# Fitting a minibinder to a dihydrodipicolinate synthase family protein

The surface this binder covers is made largely of loops, with short stretches of helix and strand alongside. Nonpolar side chains lie among lysines, arginines and acidic residues, so the site is partly greasy and partly charged. It belongs to a dihydrodipicolinate synthase family protein from Acidobacteriaceae, and the sequence shown may be one domain of that protein.

Target sequence: MLIDGIHVPLTSPFYRDGRSYLRKLEHNVARYSLTPVAGLVALASEGVELTDEEARESLVSIAEAAAKEKVLVATIERESVYASLRLAEEADTAGFDVLLVRVPRFAWPGDSAATLLHFKTIADNAALPLMLHSQTGRALPVSVLAELAAHPNVLGVYDDELTVERYREIAAAAAHVKREVTVTTVFAPVTRRMLRLESEAGAATFVSAELLTGGTAVAVAPPRPAIKTRTKTVGFQVMGAGRAQGMIALLEAGAAGAMPELAAVMPQGVYEALAAFKDGNPALAAEKQSRLEMPDSLIAELGVAGIKYGCDWNGYYGGVPRLPRVPLDAEARSRVEQALGSLRN

The starting design is a helical minibinder of 91 residues: GEDREEIIDDMIQIIVWLIEEGRTDEYLKSKIKSALYNLEDFNKLSSEDKDELVSQILQLIKDARKSGDSDPEDLRDKIVDVINDMISKNS

Computed backbone of the complex, before any changes:
Amino acid sequence: MLIDGIHVPLTSPFYRDGRSYLRKLEHNVARYSLTPVAGLVALASEGVELTDEEARESLVSIAEAAAKEKVLVATIERESVYASLRLAEEADTAGFDVLLVRVPRFAWPGDSAATLLHFKTIADNAALPLMLHSQTGRALPVSVLAELAAHPNVLGVYDDELTVERYREIAAAAAHVKREVTVTTVFAPVTRRMLRLESEAGAATFVSAELLTGGTAVAVAPPRPAIKTRTKTVGFQVMGAGRAQGMIALLEAGAAGAMPELAAVMPQGVYEALAAFKDGNPALAAEKQSRLEMPDSLIAELGVAGIKYGCDWNGYYGGVPRLPRVPLDAEARSRVEQALGSLRN
Amino acid sequence: GEDREEIIDDMIQIIVWLIEEGRTDEYLKSKIKSALYNLEDFNKLSSEDKDELVSQILQLIKDARKSGDSDPEDLRDKIVDVINDMISKNS
């Protein structure tokens, strides 16, 4: 699986009484699908707050609502291998492409043996490939990343504390990793839902209306052509995560893409900074990134409540956090509105 | 070369698929642009010329679908021509 571009870490909408609000989750996913982001990351912000049934329902709703070309990543954050594999199985059944696995809280970075055992056992037994998540305040050591990079089912890492220096250390330590991945003929990811649709389209029968009528059209849905694929060689795939700050420098160093928390609030603005980099326009890329700095810093300060209010401000649905998370006070809400005011839409 | 023409043919197939999925023109342009980043000559263009070229390519694809006279090779050749014209404009 190719992992690149901008990935959106999805929030979990709730009713005021704390129940999962699946229709608003579907609304958000449908709206993100209209943007040029490459992937959607389920259960990223609030997944640990969900019951197993709610997590399963969320994965199903996301997979049904998302555009088929979007890479679906399921965040797996459970306190045991057993619970992690049960959630991974639900993600596989729902049609997800990749697992994003987090370290259990008891195995805080100082417990390398439990960390390695957790990731290796999931990688050995999961049907889906893994991305590791090196989280803020719980960063995975480069030695752990290097050891896991040897596993054929471990594709790479999303790293919340990625710097250019850390990227170079990871890339050097995983330099031996070379894998062939299936891509579209324009070097974009191929999702499981695209392949399923391809199979269904191959069974459909349809004749061009022009062939039937000698120029008089009959409106019938045309069969979809089979998607041609090719192979691409990739290494250990490194995504900058957490912050949008420094994204362009990381892309310059060789990072495959980014998953900043800010992408949940303003996916188009985050994508446009990446696009300016791809255009070879460093002045525009720097300008686009600088416009993200204030909202990025504020979201990092305010956390999930700030992300959810920013979603509400920008035409998504955030709603209130599930208890015991505290919603923003009026001053914090005003700060979010001010930070986003020039970047709305 | 052959890689350029193959990339353009394959881009056309993907963009047609996205049109049938109901994607907006803005979305389609972003995906055309992403596909064209695989072409060295495209990457040498200014951002403004890239955006103009992408708009012309989308219009060619839409026009070919509308007419129903969609020889895939003819559409590919038209796209190659507008790419070459844009490159020449910047010489």
């Amino acid at each position: 699986m190719l992992i690149d571009g901008i990935h959106v870490p999805l929030t979990s909408p709730f009713y005021r009484d704390g129940r999962s609000y699946l229709r608003k989750l579907e609304h958000n996913v449908a709206r993100y699908s209209l943007t040029p982001v490459a992937g959607l990351v389920a259960l990223a912000s609030e997944g640990v707050e969900l019951t197993d049934e709610e997590a399963r329902e969320s994965l199903v709703s996301i997979a049904e609502a998302a555009a088929k070309e979007k890479v679906l990543v399921a965040t797996i954050e459970r306190e045991s291998v057993y619970a992690s594999l049960r959630l991974a199985e639900e993600a596989d059944t729902a049609g997800f492409d990749v697992l994003l696995v987090r370290v259990p809280r008891f195995a805080w970075p100082g417990d390398s043996a439990a960390t390695l055992l957790h990731f290796k056992t999931i990688a050995d037994n999961a049907a889906l490939p893994l991305m590791l998540h090196s989280q803020t305040g719980r960063a995975l050591p480069v030695s752990v990343l290097a050891e896991l990079a040897a596993h054929p089912n471990v594709l790479g890492v999303y790293d919340d504390e990625l710097t250019v220096e850390r990227y170079r250390e990871i890339a050097a330590a995983a330099a031996h990793v070379k894998r062939e991945v299936t891509v579209t003929t324009v070097f974009a990811p191929v999702t499981r839902r695209m392949l399923r649709l391809e199979s269904e389209a191959g069974a459909a029968t349809f004749v061009s209306a022009e062939l039937l009528t000698g120029g008089t059209a009959v409106a019938v849905a045309p069969p979809r052509p089979a998607i041609k694929t090719r192979t691409k060689t990739v290494g250990f795939q490194v995504m900058g995560a957490g912050r949008a700050q420094g994204m362009i420098a990381l892309l310059e160093a060789g990072a495959a893409g980014a998953m900043p928390e800010l992408a949940a609030v303003m996916p188009q603005g985050v994508y446009e900074a990446l696009a300016a980099f791809k255009d070879g326009n460093p002045a525009l890329a720097a300008e686009k990134q600088s416009r993200l700095e204030m909202p990025d810093s504020l979201i990092a300060e305010l956390g999930v409540a700030g992300i959810k209010y920013g979603c509400d401000w920008n035409g998504y649905y955030g709603g209130v956090p599930r208890l015991p998370r505290v919603p923003l006070d009026a001053e914090a809400r005003s700060r979010v509105e001010q930070a986003l005011g020039s970047l709305r839409n | 070369g052959e890689d350029r023409e193959e990339i353009i043919d394959d881009m056309i197939q993907i963009i047609v698929w996205l049109i049938e999925e109901g994607r907006t023109d803005e979305y389609l342009k972003s995906k055309i642009k992403s596909a064209l980043y695989n072409l060295e000559d495209f990457n040498k263009l200014s951002s403004e010329d890239k955006d103009e070229l992408v708009s012309q390519i989308l219009q060619l694809i839409k026009d070919a679908r509308k007419s129903g006279d969609s020889d895939p090779e003819d559409l590919r050749d038209k796209i190659v021509d507008v790419i070459n014209d844009m490159i020449s404009k910047n010489s």

All structures and outcomes here come from a structural model, so they are plausible predictions that no experiment has checked. Each variant is made from the best design so far, called the parent, and is compared with it.

## Ile14Leu and Glu26Ala

What happens when the binder takes Ile14Leu in its first helix and Glu26Ala in its second? The calculation strongly disfavors the pair.

In the parent, Ile14 rests against target Thr184, and Glu26 lies near the similarly charged target Glu272. Removing that charge might seem helpful, yet the variant cannot be placed reliably on the target. Either change could be responsible.

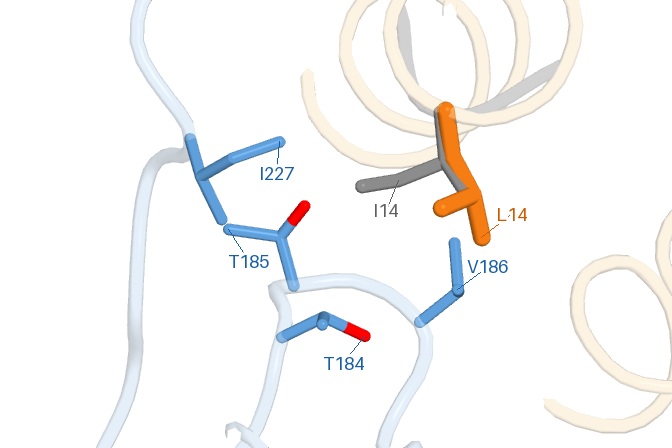
Ile14Leu near target Thr184, Val186 and Ile227, with the old side chain gray, the new one orange and target residues blue. Only one of the repeated predictions is pictured each time, with dashes for its possible hydrogen bonds; a bond that most other predictions lack is treated as absent in the text.

## Glu26Thr

How does Glu26Thr fare on its own? It is disfavored, and the starting design remains the parent.

Threonine also removes the negative charge near target Glu272, and again the model finds no dependable arrangement. The contacts do not explain this, although threonine's branched side chain generally suits a helix less well than glutamate does.

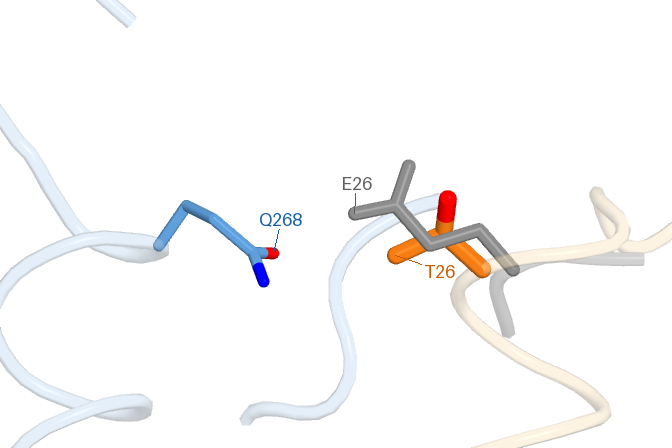
Glu26Thr beside target Gln268.

## Ile14Tyr

What does an aromatic ring do in the first helix, as Ile14Tyr? The calculation favors it, and this variant becomes the parent.

Isoleucine reaches only target Thr184, whereas tyrosine also meets Val186 and Ile227. Its broad ring probably covers this mostly nonpolar patch more fully. Elsewhere, binder Glu26 is no longer close to target Glu272, while binder Trp17 and Tyr27 lose their packing against target Leu197 and Lys70, respectively.

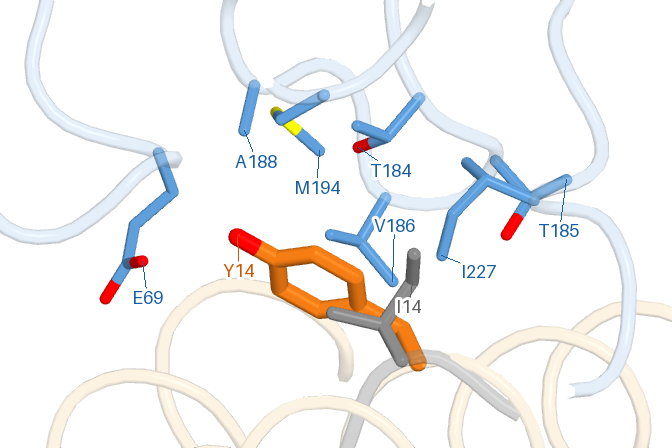
Ile14Tyr among target residues including Thr184, Val186 and Ile227.

## Tyr37His

Does a smaller ring matter in the second helix, with Tyr37His? The calculation is essentially indifferent, so the parent keeps tyrosine.

Either ring lies against target Lys278 and Asp279. Histidine adds a hydrogen bond to Asp279, and binder Lys33 now leans on that residue too. Added contacts evidently need not produce a better design.

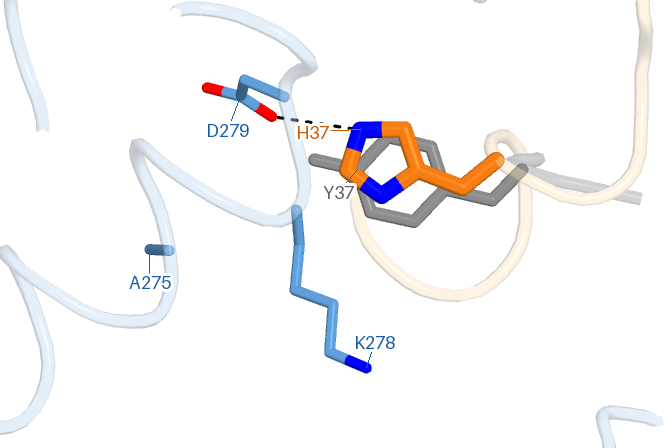
Tyr37His beside target Ala275, Lys278 and Asp279.

## Gln13His and Glu21Asn

Suppose the first helix carries both Gln13His and Glu21Asn: what follows? This variant is heavily disfavored.

The parent's Gln13 hydrogen bonds to the backbone of target Ala226 and touches Lys228, while its Glu21 forms salt bridges with target Lys68 and Arg224. The variant has no trustworthy position on the target. Neutral asparagine cannot replace those charge pairs, which is a plausible cause, but the changes are not separated here.

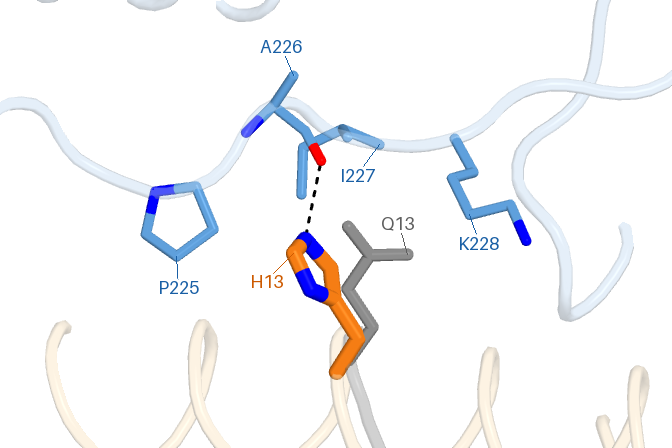
Gln13His near target Pro225, Ala226, Ile227 and Lys228.

## Glu20Pro, Glu21Ala and Lys50Ile

What comes of Glu20Pro and Glu21Ala in the first helix, together with Lys50Ile in the fourth? The calculation disfavors them by a wide margin.

Binder Glu20 only grazes target Pro225, but Glu21 pairs with target Lys68 and Arg224. Binder Lys50 holds target Asp279 through a salt bridge and a hydrogen bond to its backbone. With all of these replaced, the modelled placement becomes uncertain. Lost charge pairs may contribute, as may proline's tendency to disrupt a helix.

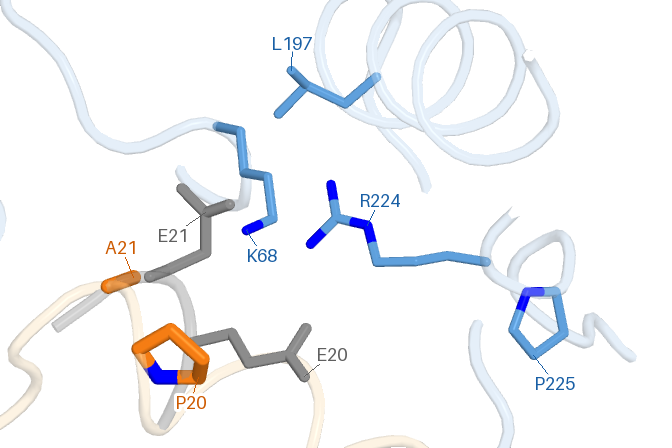
Glu21Ala and Glu20Pro near target Lys68, Arg224 and Pro225.

## Glu2Leu, Thr24Pro and Val82Ala

How about the loop changes Glu2Leu and Thr24Pro, joined by Val82Ala in the fifth helix? The combination is favored, and all three are carried forward.

Binder Leu2 lies along target Arg230, where glutamate made a salt bridge. Binder Pro24 meets target Leu34, whereas threonine had no lasting partner, and position 82 stays clear of the target. Binder Ser30 also gains contact with target Tyr271, while binder Lys50 loses its salt bridge to target Asp279. New nonpolar packing may outweigh the lost charge pairs, though no single change can be credited.

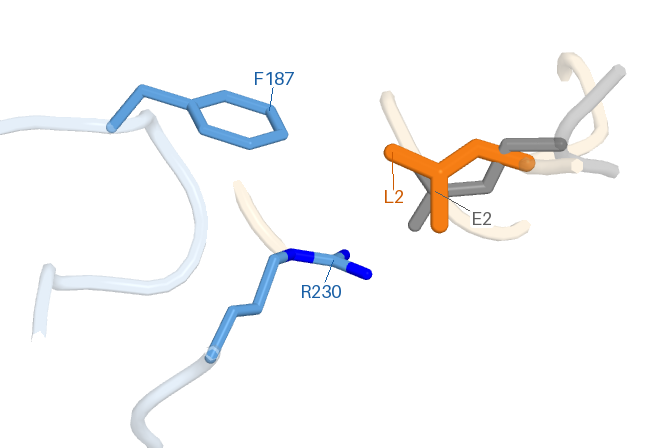
Glu2Leu beside target Phe187 and Arg230.

## Tyr14Ile and Tyr27His

What if the binder's first and second helices each exchange a tyrosine, through Tyr14Ile and Tyr27His? The result is strongly disfavored.

Binder Ile14 touches target Ile227 but gives up Thr184 and Val186. The parent's Tyr27 nestles among target Leu34, Thr35, Pro36, Glu69 and Lys70, hydrogen bonding to Glu69 and Lys70. Histidine merely skims this region, probably because it lacks tyrosine's reach. Reversing the favored change at position 14 likely adds to the cost.

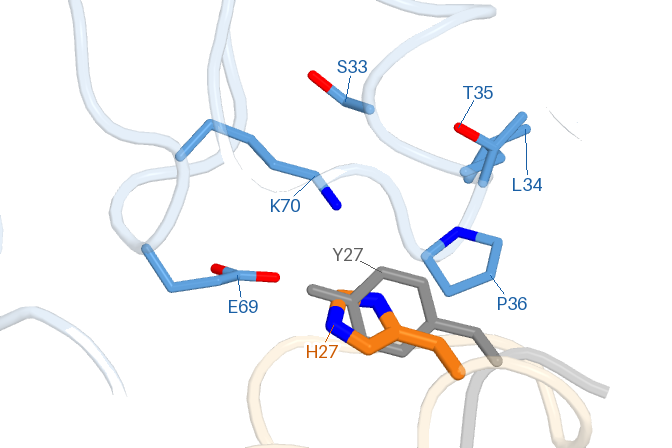
Tyr27His among target Leu34, Thr35, Pro36, Glu69 and Lys70.

## Gln13Leu, Arg23Ile and Ser34Met

How does the design respond to nonpolar side chains at three sites, with Gln13Leu, Arg23Ile and Ser34Met? The calculation sharply disfavors it.

Binder Leu13 cannot make glutamine's hydrogen bond to target Ala226 and hardly reaches Lys228. In the loop after the first helix, Ile23 loses arginine's salt bridge to target Glu69 and its contact with Ala67. Binder Met34 gains only glancing contact with target Val186, Phe187 and Ala188, and binder Ser30 leaves target Pro36. Specific polar interactions seem to be traded for very little packing.

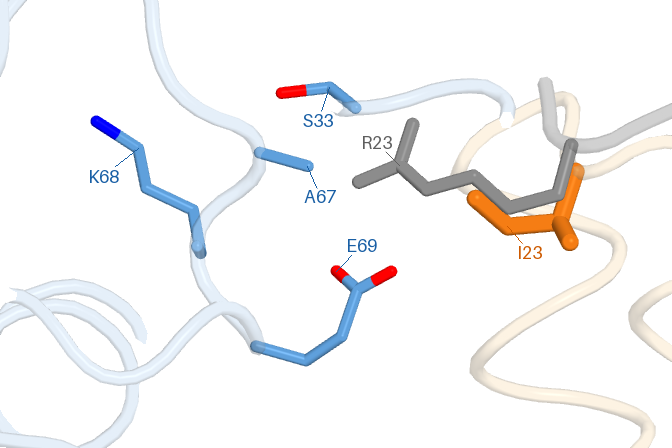
Arg23Ile near target Ser33, Ala67, Lys68 and Glu69.

## Gln13His and Ser34Trp

Where does Gln13His lead when its partner is Ser34Trp, in the second helix? This pair is favored by the calculation and gives the new parent.

Binder His13 preserves the hydrogen bond to the backbone of target Ala226 and the packing against Lys228. Binder Trp34 reaches target Leu274 and Lys278, where serine had no steady partner. Binder Tyr37 exchanges packing on target Asp279 for a hydrogen bond to the backbone of Ala275, and binder Ser47 bonds to Asp279, although binder Lys31 approaches the like charge of target Lys70.

Histidine is therefore tolerated at position 13 in this setting, which casts more suspicion on Glu21Asn in the earlier pairing.

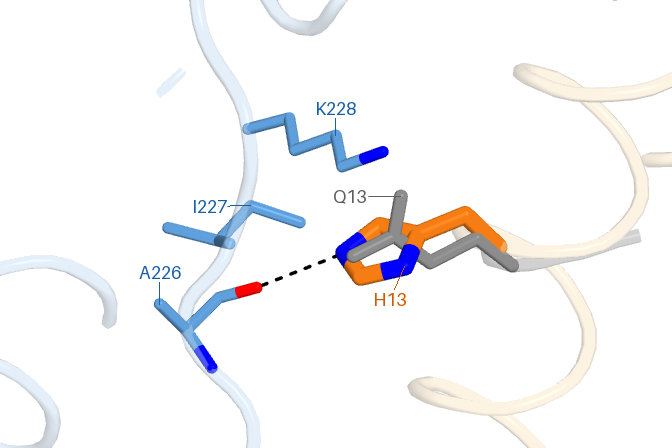
Gln13His beside target Ala226, Ile227 and Lys228.

## Leu2Met and Arg23Tyr

What is the effect of Leu2Met and Arg23Tyr, both in binder loops? They are disfavored by a large margin.

The parent's Leu2 sits against target Phe187 and Arg230, and its Arg23 touches target Ala67 and pairs with Glu69. The variant yields no convincing complex. Methionine remains nonpolar while tyrosine removes a charge, so the missing salt bridge is the likelier, though unproven, cause.

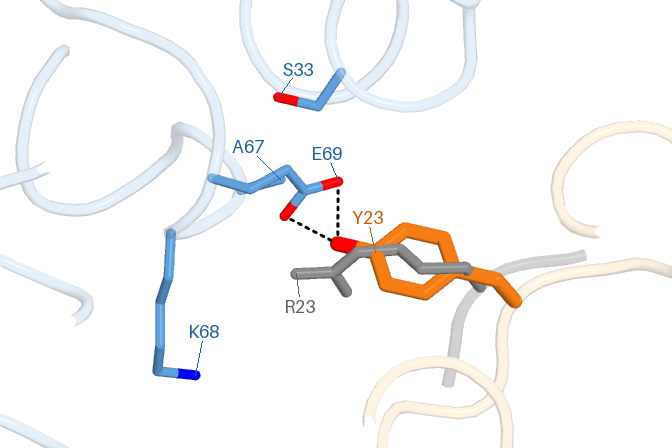
Arg23Tyr near target Ser33, Ala67, Lys68 and Glu69.

## Tyr14Leu

How does leucine compare with the ring in the first helix when Tyr14Leu is the only change? The calculation disfavors it, and tyrosine stays.

Tyrosine spans target Thr184, Val186 and Ile227, while leucine just brushes Val186. Binder Asp10 gains a hydrogen bond to target Thr185 and a salt bridge with Lys228, without making up the difference. As with isoleucine, the smaller side chain appears unable to cover the patch.

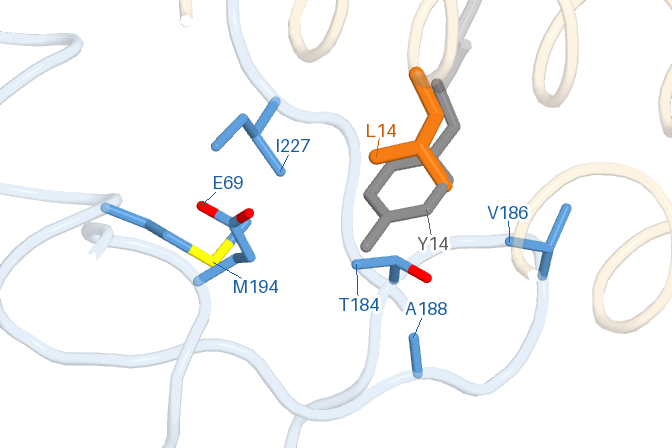
Tyr14Leu among target residues including Thr184, Val186 and Ile227.

## Ser30Ala

What difference does removing a hydroxyl make, with Ser30Ala in the second helix? This change is favored and joins the parent.

Serine here touches target Pro36, and alanine meets both Pro36 and Tyr271. A methyl group plausibly suits those rings, and alanine generally supports a helix better than serine. The gain comes even though binder Glu21 loses its salt bridge with target Lys68.

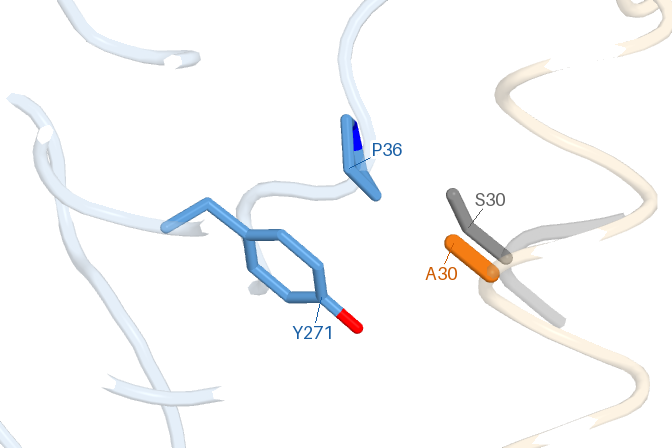
Ser30Ala beside target Pro36 and Tyr271.

## Leu18Met and Lys31Gln

How do Leu18Met in the first helix and Lys31Gln in the second work together? The calculation disfavors this variant.

Binder Leu18 presses against target Glu69, which methionine scarcely reaches. Binder Lys31 lies on target Pro36 and hydrogen bonds to its backbone, whereas glutamine finds no lasting contact. The loosening seems to spread: binder Arg23 leaves target Ala67, and binder Tyr27 loses its hold on target Lys70.

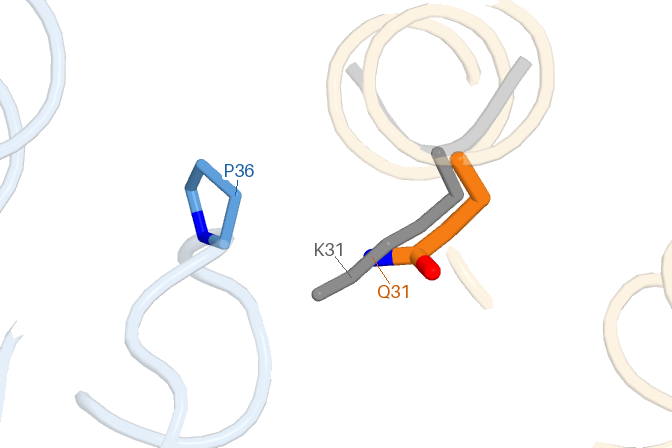
Lys31Gln beside target Pro36.

## His13Leu and Arg23Asn

What should we expect from His13Leu in the first helix with Arg23Asn in the following loop? The pair is strongly disfavored.

Leucine gives up histidine's hydrogen bond to target Ala226 and its packing on Lys228, retaining only a faint touch on Pro225. Asparagine, short and neutral, loses arginine's grip on target Ala67 and Glu69. A new salt bridge from binder Asp10 to target Lys228 does not compensate. Both losses may matter, since leucine at position 13 again comes with a change at 23.

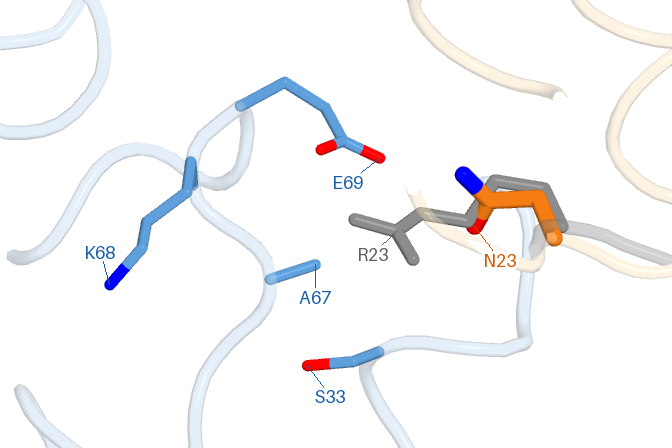
Arg23Asn near target Ser33, Ala67, Lys68 and Glu69.

## Asp10Glu, Lys31Arg and Ser47Trp

What happens when side chains grow in three helices, through Asp10Glu, Lys31Arg and Ser47Trp? The calculation disfavors the set.

Binder Glu10 adds a hydrogen bond to target Thr185 and pairs with Lys228 instead of Arg230. Binder Arg31 bonds to the backbone of target Pro36 and Val37 but sits near positive Lys70. Binder Trp47 rests on target Asn281, sacrificing serine's hydrogen bonds to Asp279 and Asn281. Binder Asp51 also nears negative target Asp279, and binder Tyr37 loses its bond to target Ala275. Repulsion and lost bonds may together outweigh the gains.

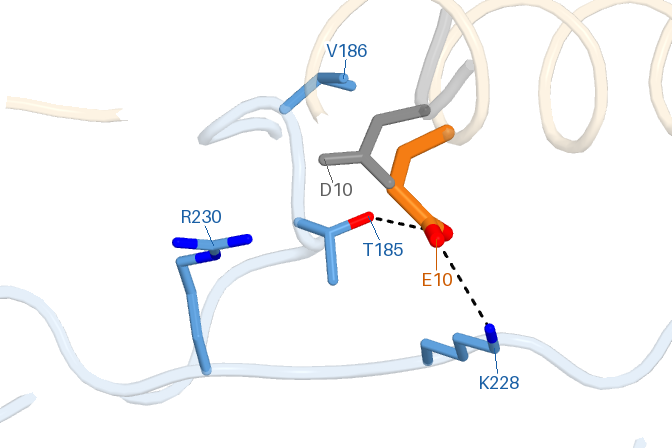
Asp10Glu near target Thr185, Val186, Lys228 and Arg230.

## Asp10Gly and Tyr37Trp

And if one side chain disappears while another grows, with Asp10Gly and Tyr37Trp? The calculation favors this variant, and both changes are kept.

Binder Gly10 gives up the salt bridge to target Arg230 and hydrogen bonds to Thr185 through its own backbone. Nearby, the backbone of binder Glu6 bonds to target Arg230. Binder His13 gains packing on target Ile227 and moves its hydrogen bond to the backbone of Lys228. Glycine may let the first helix settle closer.

Binder Trp37 lies across target Ala275, Lys278 and Asp279, keeping tyrosine's hydrogen bond to Asp279 but not the one to Ala275. Binder Ala30 loses contact with target Tyr271, and binder Ser47 its bond to target Asp279. Either change, or both, could supply the benefit.

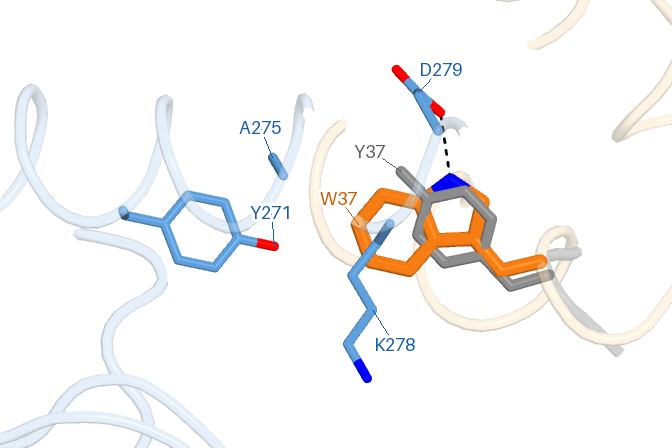
Tyr37Trp beside target Tyr271, Ala275, Lys278 and Asp279.

## The resulting design

This last variant is the best overall, and the calculation strongly favors it over the start. It carries Glu2Leu, Asp10Gly, Gln13His, Ile14Tyr, Thr24Pro, Ser30Ala, Ser34Trp, Tyr37Trp and Val82Ala, and its interface is predicted with confidence.

Final sequence: GLDREEIIDGMIHYIVWLIEEGRPDEYLKAKIKWALWNLEDFNKLSSEDKDELVSQILQLIKDARKSGDSDPEDLRDKIVDAINDMISKNS

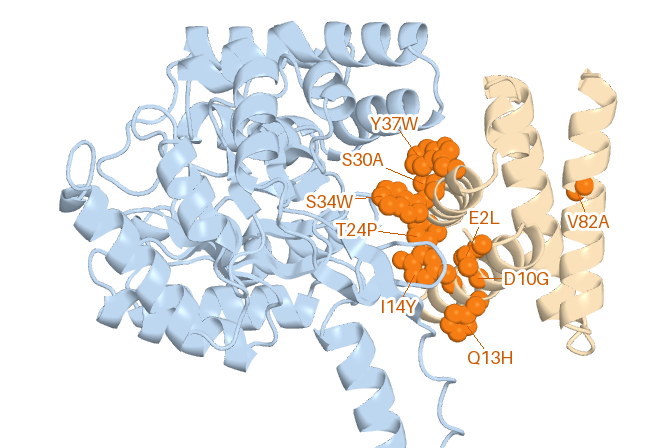
The whole final complex, with the target pale blue, the binder pale orange and side chains that differ from the start as orange spheres.

## What this target wants from a binder

The predictions favor aromatic side chains along the binder's first two helices. The clearest case is position 14, where tyrosine covers target Thr184, Val186 and Ile227 and is preferred to isoleucine or leucine. Binder Trp17 lies on target Glu69, Met194 and Ile227, while binder Tyr27 combines packing with hydrogen bonds to target Glu69 and Lys70. Position 37 accepts several rings able to hydrogen bond to target Asp279. At position 30, beside target Pro36, small nonpolar alanine is favored over serine.

Around this core, the favored designs keep complementary polar groups: an acid at 21 for target Lys68 and Arg224, arginine at 23 for target Glu69, and lysines at 33 and 50 for target Asp279. Histidine or glutamine at 13 and lysine at 31 reach the target's backbone. Binder Leu2, Gly10, Pro24 and Trp34 also touch the target, with Trp34 ending up bonded to the backbone of target Val186, but each is supported only as part of a combination.

The predictions argue against shrinking the tyrosines at 14 and 27, removing the charges at 21 and 23, or replacing hydrogen bonding side chains with purely nonpolar ones, though much of that evidence comes from grouped changes. They also favor leaving binder Glu26 in place, even though its starting position beside a like charge makes it look expendable.